Designing a nanobody against a PepSY domain

The surface this nanobody covers is a patch of beta strands on a PepSY domain-containing protein from Gammaproteobacteria, where leucines lie among positively charged side chains. All structures and binding effects described here are computed, and none has been measured.

Target sequence: MVNKSILLSFLIFTGSFLWAAENKAACENISKAQAVSIAQSAIKGKALSASRSKRGDTVVYRVKVLLENGRVRTILVDGCKGQVIKVD

Starting nanobody: EVQLVESGGGVVQPGGSLRLSCAASGSIDSIEIMAWYRQAPGKQRELVALISGETTKYSADSVKGRFTISRVNAKDTVYLQMNSLRPEDTALYYCYMEIWSGGEEGPYWGQGTLVTVSS

Predicted starting complex, target first:
Amino acid sequence: MVNKSILLSFLIFTGSFLWAAENKAACENISKAQAVSIAQSAIKGKALSASRSKRGDTVVYRVKVLLENGRVRTILVDGCKGQVIKVD
Amino acid sequence: EVQLVESGGGVVQPGGSLRLSCAASGSIDSIEIMAWYRQAPGKQRELVALISGETTKYSADSVKGRFTISRVNAKDTVYLQMNSLRPEDTALYYCYMEIWSGGEEGPYWGQGTLVTVSS
């Protein structure tokens, strides 16, 4: 009477869905220069000005860009997340 | 409420000079951008000159050295000094401003003033 133990080697892909750890304990405000760079990545043009304004508990950068076609656009950039909120 | 009024257009011979002015009126808190655009017959509107804040200036290559933009904050007024005018400068010239009024900023255009450079 023969007992056979079958050792199955599983390559266990522990599927680390590495949830990108959303480290949001504190907002690191971006600089004015970073806000300008973000705005120019969204719309190609020459930066004319950037201003920082407070909207409630958030900081918003208003970046004015001169396009090649001669139009001026205003890009609102979230000072915490570094994301474009709106293009006027 | 907020209105832009241009003046100073006219007919001038080649090599002549004109000074355009544009005044903003109404409830004005501040003005960040002041500019002049032009549209010649058969062409698209183009930027001629712009001033951002007090001292940051831009001029189109076609007018550099001949046209000078300036502003007077006490009058909410922008000027365009046009020297050494050429037939190619013939166009309808528009004033443009970005004005803070009532806690909001918005773009404003004038109705245009005609400049004709002709012999």

Residues are numbered sequentially along each chain, not by an antibody scheme. At the start, binder E98 forms a salt bridge with target K64, and binder E105 bridges to both R62 and K64. In CDR1, E32 hydrogen-bonds to target S49 and, like I33, rests against K64. In CDR2, L50 lies on target L48 and Y58 on target L66. The framework adds L47, against target L66 and G70, and Y37, which hydrogen-bonds to the G70 backbone.

Each step mutates the running best, initially this starting design, and is compared with it.

1. What does Y58R do in CDR2? It is expected to make little difference to binding, and the running best stays. The arginine gives up the tyrosine's contact with target L66 and lies against K46 and L48, while binder S52 gains a hydrogen bond to the L48 backbone. The new contacts may be offset by placing a positive charge beside target K46.

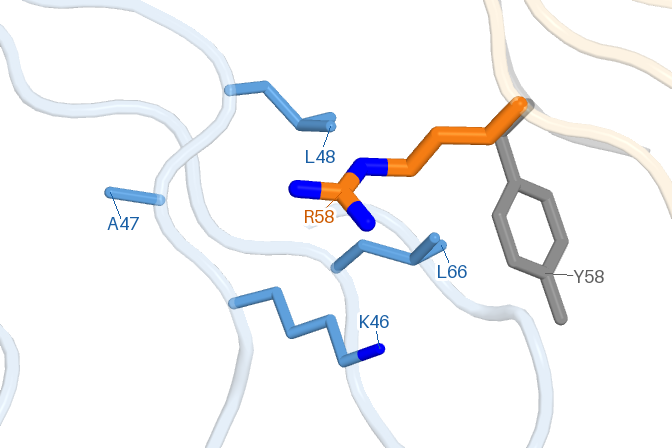
Y58R near target K46, L48 and L66, with the old side chain in gray, the new one in orange and target residues in blue. Only one of the repeated predictions is pictured each time, with dashes for its possible hydrogen bonds; the discussion ignores those that don't recur across predictions.

2. How does S52D/T56E/E105Q fare? The trio is expected to hurt badly and is dropped. No reliable bound arrangement emerges, so only the old contacts offer clues. Glutamine lacks the charge that pairs binder E105 with target R62 and K64, and the two new acids replace residues that graze the greasy target L48. Either change could be costly.

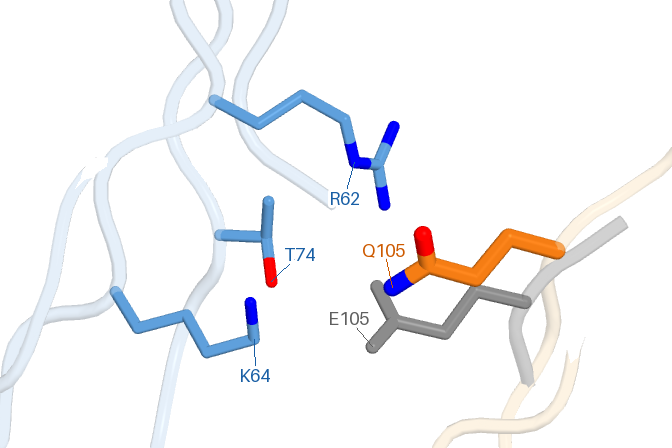
E105Q with target R62, K64 and T74.

3. And I33M/L50D/T56V? A large loss of binding is predicted, with no clear placement on the target, so these are discarded. Binder L50 covers target L48, and an aspartate there would press a charge against a hydrocarbon surface. That is a plausible cause, but methionine also reshapes the side chain that meets target K64, and the effects cannot be separated.

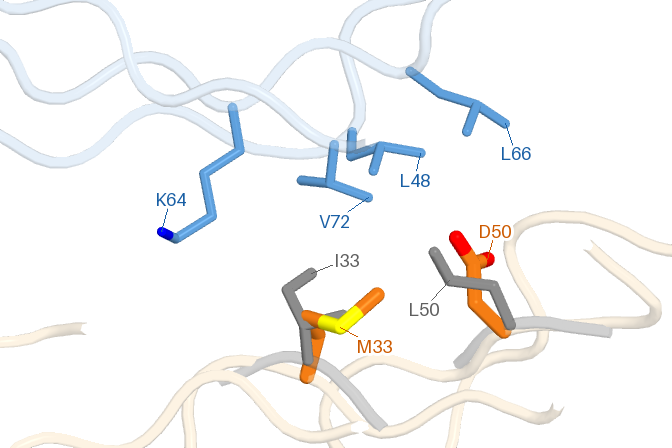
I33M/L50D laid onto the earlier design's pose, with target L48, K64, L66 and V72.

4. What comes of L50Y/Y96L/E98D? This set is expected to hurt severely and is left behind. The variant has no dependable docked position. Tyrosine may crowd target L48, leucine replaces a ring that brushes target V72, and aspartate shortens the acid that reaches target K64. Any of them might contribute.

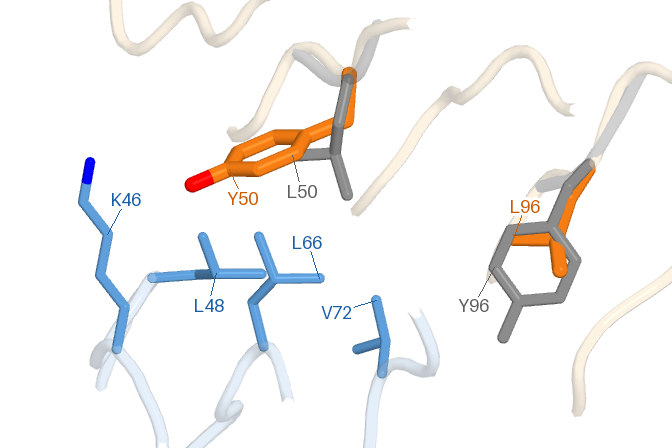
L50Y/Y96L laid onto the earlier design's pose, with target K46, L48, L66 and V72.

5. What happens with S52V alone? It is expected to help, and it joins the running best. The serine only skims target L48 and S49, whereas valine sits against L48, probably because a small nonpolar side chain suits that leucine. Binder Y58 also shifts from target L66 to K46 and L48, and binder E98 now rests against target K64.

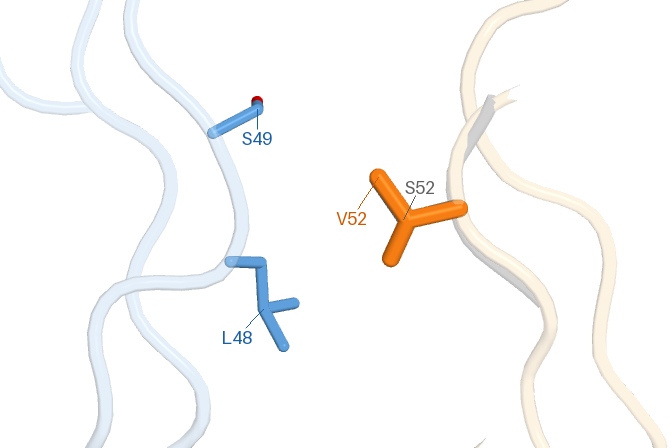
S52V with target L48 and S49.

6. Does E104R in CDR3 matter? Predicted binding is essentially unchanged, so the mutation is not kept. Neither glutamate nor arginine makes lasting contact with the target, which may be why a full charge reversal is tolerated right beside binder E105.

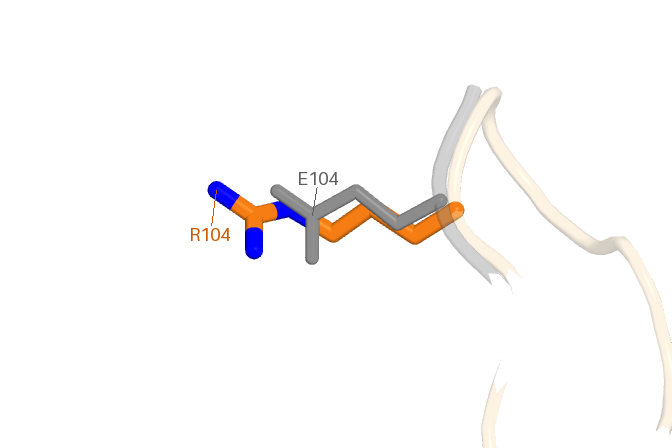
E104R, with no target residue close enough to be drawn.

7. What about E54D in CDR2? The shorter acid is expected to help and is carried forward. Neither version steadily touches the target, but the neighbours rearrange. The backbone of binder K57 gains a hydrogen bond to target K46, Y58 returns from target K46 and L48 to L66, and V52 eases off target L48. An effect on loop shape is possible, though the contacts do not settle the cause.

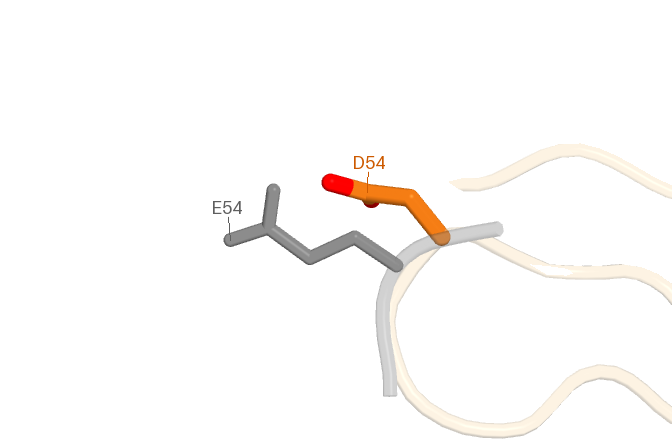
E54D, with no target residue near enough to show.

8. Where does E32D/T56I/S101A lead? Together they are expected neither to help nor to hurt, and the running best is unchanged. Binder D32 keeps the hydrogen bond to target S49 and adds a salt bridge with K64, while binder I33 gains contact with target L48. Positions 56 and 101 stay out of steady contact. Extra contacts evidently need not improve a prediction.

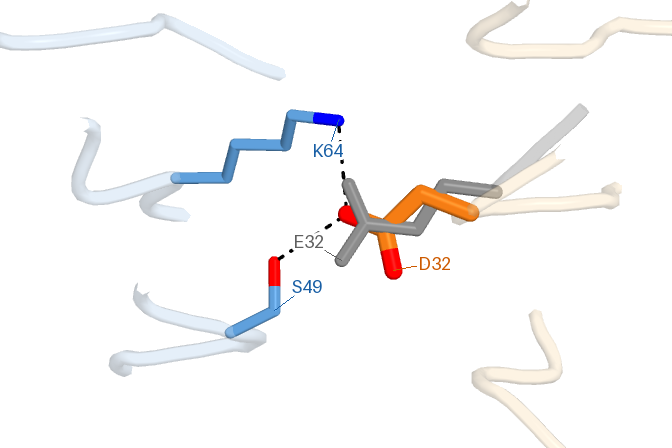
E32D with target S49 and K64.

9. What is the effect of E32D/E98V/E104R? This combination is expected to help, and all three enter the running best. Binder D32 again bonds to target S49 and K64, while V98 gives up the glutamate's salt bridge and hardly reaches K64. R104 makes no steady contact. Binder I33 gains target L48, and the E105 backbone gains a hydrogen bond to target R62 as binder W100 leaves that arginine. With D32 and E105 both serving K64, a third acid may be unnecessary. E98V is never tried alone, however, so the credit belongs to the set.

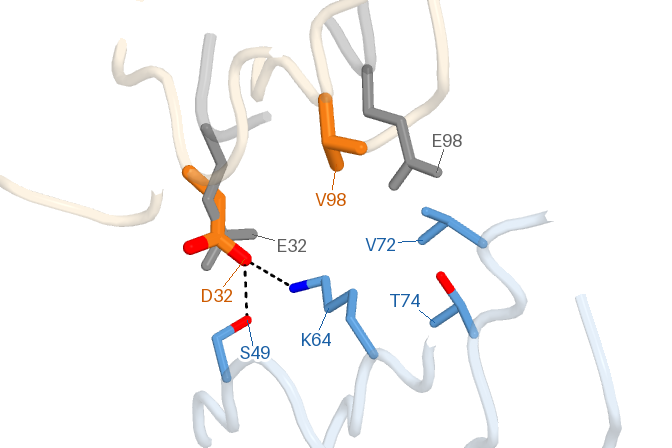
E32D/E98V with target S49, K64, V72 and T74.

10. How does the design respond to D32Y/I33K/L50I? Binding is expected to suffer greatly, and the set is rejected. The complex cannot be modelled with confidence. Tyrosine removes an acid paired with target K64, and lysine brings a like charge toward it, so electrostatics is a reasonable suspect. Isoleucine also alters the shape that meets target L48.

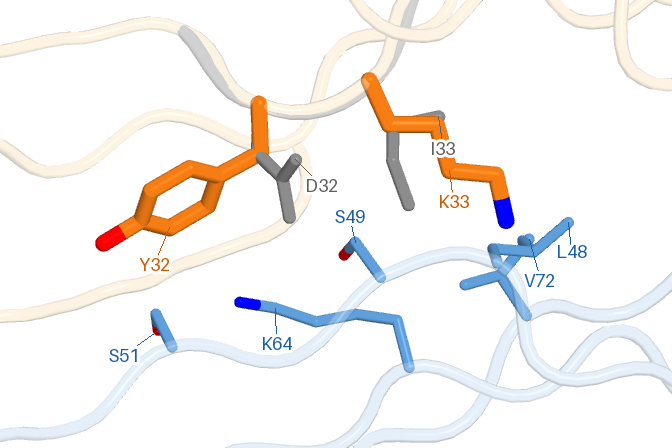
D32Y/I33K laid onto the earlier design's pose, with target L48, S49, K64 and V72.

11. What follows from D32I/I33V/Y58A? These are expected to hurt heavily and are not retained. The nanobody's position becomes uncertain. Isoleucine cannot make the polar bonds of binder D32 to target S49 and K64, valine offers less surface to target L48 and K64, and alanine removes the ring from target L66. The loss may be cumulative.

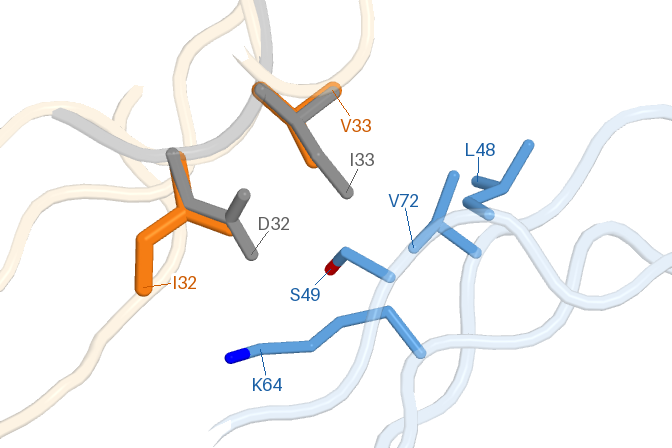
D32I/I33V laid onto the earlier design's pose, with target L48, S49, K64 and V72.

12. And D32Q/Y58L/Y96V? The prediction is for much weaker binding, without a trustworthy pose, so the running best stands. Glutamine can hydrogen-bond but cannot form a salt bridge with target K64. Binder Y58 and Y96, the latter by now resting on target V72, both lose their rings. Retaining polarity at one site and greasiness at the others appears insufficient.

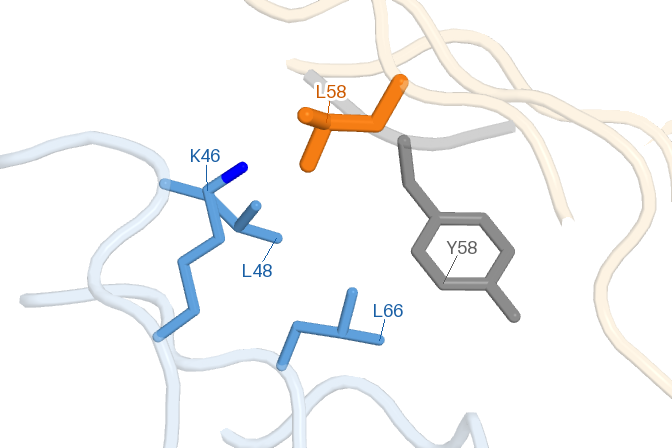
Y58L laid onto the earlier design's pose, with target K46, L48 and L66.

13. What does S30R/V52L/T56V bring? It is expected to hurt a great deal and is set aside. Binder positions 30 and 56 have no steady contacts before or after, while L52 presses on target S49. Three contacts disappear: binder D32 with target S49, I33 with target L48, and the E105 backbone with target R62. The larger leucine may nudge the nanobody out of place, though it is not tested alone.

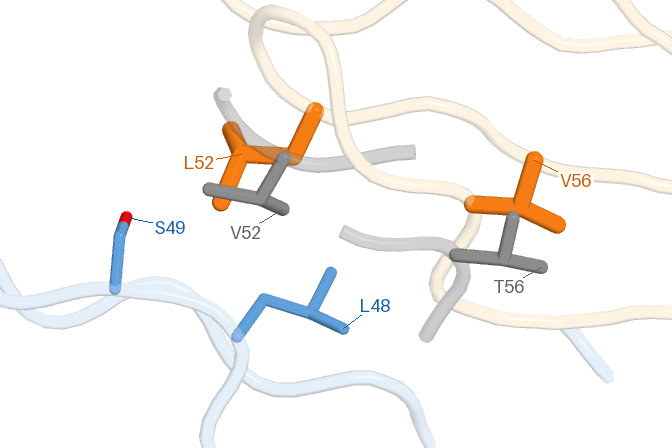
V52L/T56V with target L48 and S49.

14. What about I33P by itself? This single mutation is expected to hurt sharply and is discarded. Isoleucine spans target L48 and K64, and with proline no convincing complex is found. Proline has less reach, restricts the backbone and lacks an amide hydrogen, so it may disturb both the packing and the setting of neighbouring binder D32.

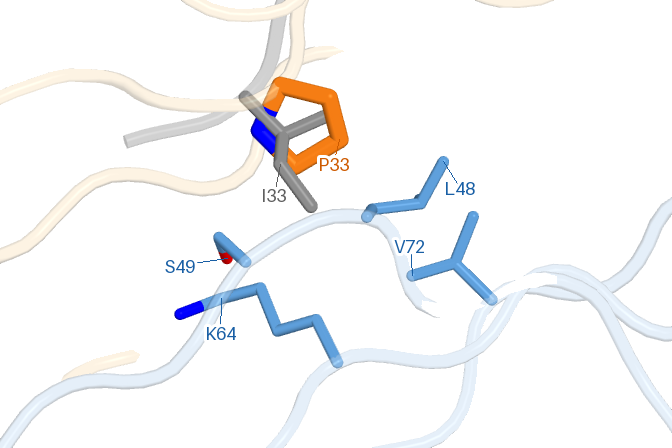
I33P with target L48, S49, K64 and V72.

15. How does Y58W compare? Tryptophan is expected to hurt considerably, so tyrosine stays. The tyrosine lies on target L66, while the variant has no reliable pose. Since the flexible arginine of step 1 is tolerated in an earlier background, the rigid bulk of the double ring is a likely problem.

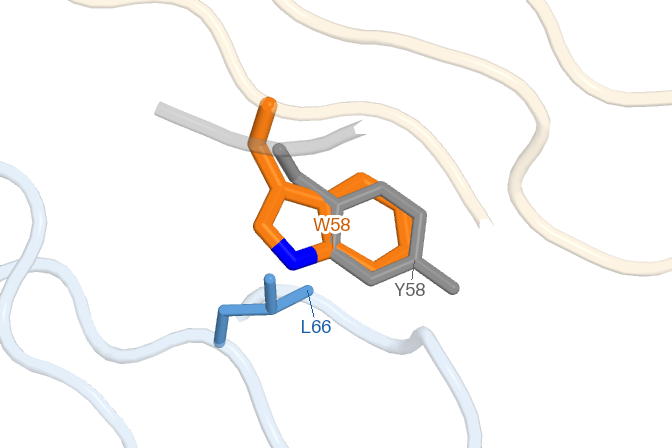
Y58W with target L66.

16. What does Y96F change in CDR3? Binding is expected to stay about level, and the mutation is not adopted. Phenylalanine rests on target V72 just as tyrosine does, suggesting that the hydroxyl adds little.

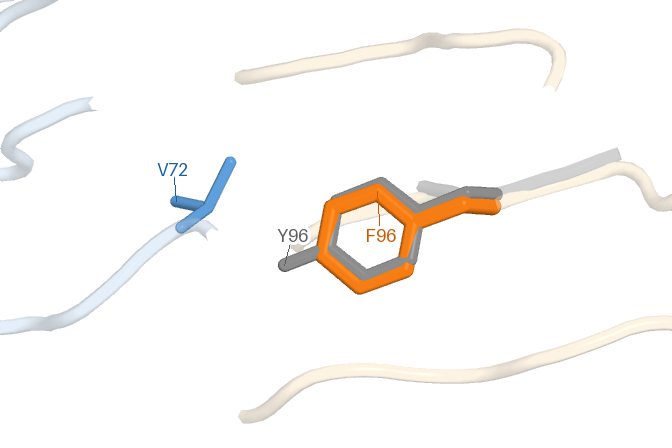
Y96F with target V72.

17. And Y58F? No appreciable help or harm is expected, and the running best again stays. Both rings lie against target L66, so this contact also seems not to need the hydroxyl.

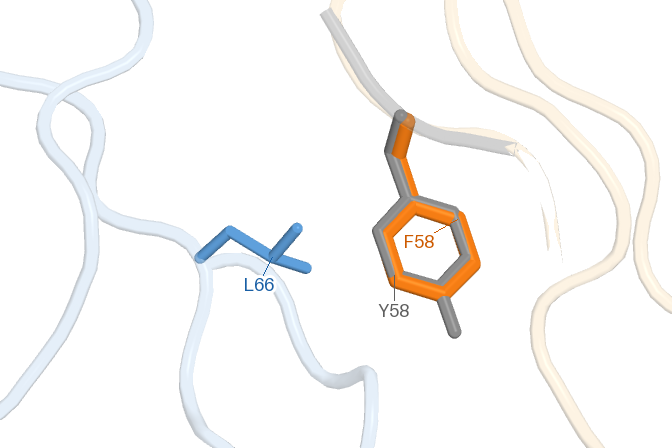
Y58F with target L66.

The overall best is the design from step 9, carrying E32D/S52V/E54D/E98V/E104R. It is predicted to bind far better than the start, and its interface is modelled with confidence.

Final nanobody: EVQLVESGGGVVQPGGSLRLSCAASGSIDSIDIMAWYRQAPGKQRELVALIVGDTTKYSADSVKGRFTISRVNAKDTVYLQMNSLRPEDTALYYCYMVIWSGGREGPYWGQGTLVTVSS

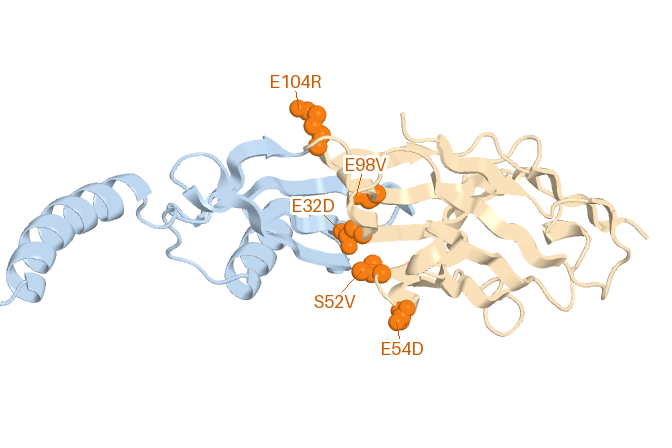
The whole final complex, with the target in pale blue, the binder in pale orange and side chains that differ from the start as orange spheres.

For this target, the predictions favor acids facing the basic residues: binder D32 for target S49 and K64, and binder E105 for R62 and K64. Every variant that neutralizes either acid fares much worse, though always alongside other mutations. The acid at binder position 98 can be spared, at least in the company of D32 and R104.

The predictions also favor modestly sized nonpolar side chains around target L48, namely binder I33 and L50, with valine nearby at 52. Tyrosine or phenylalanine suits binder position 58 over target L66 and position 96 over target V72. Aspartate is preferred at binder position 54, for unclear reasons. The design also retains binder L47 on target L66, the Y37 bond to the target G70 backbone, and the K57 backbone bond to target K46, although none of these binder residues is varied.

The clearest things to avoid are proline at binder position 33 and tryptophan at 58. On the weaker evidence of combined mutations, the predictions also disfavor lysine at 33, charge or extra bulk at 50, leucine at 52, and small or branched replacements for the rings at 58 and 96.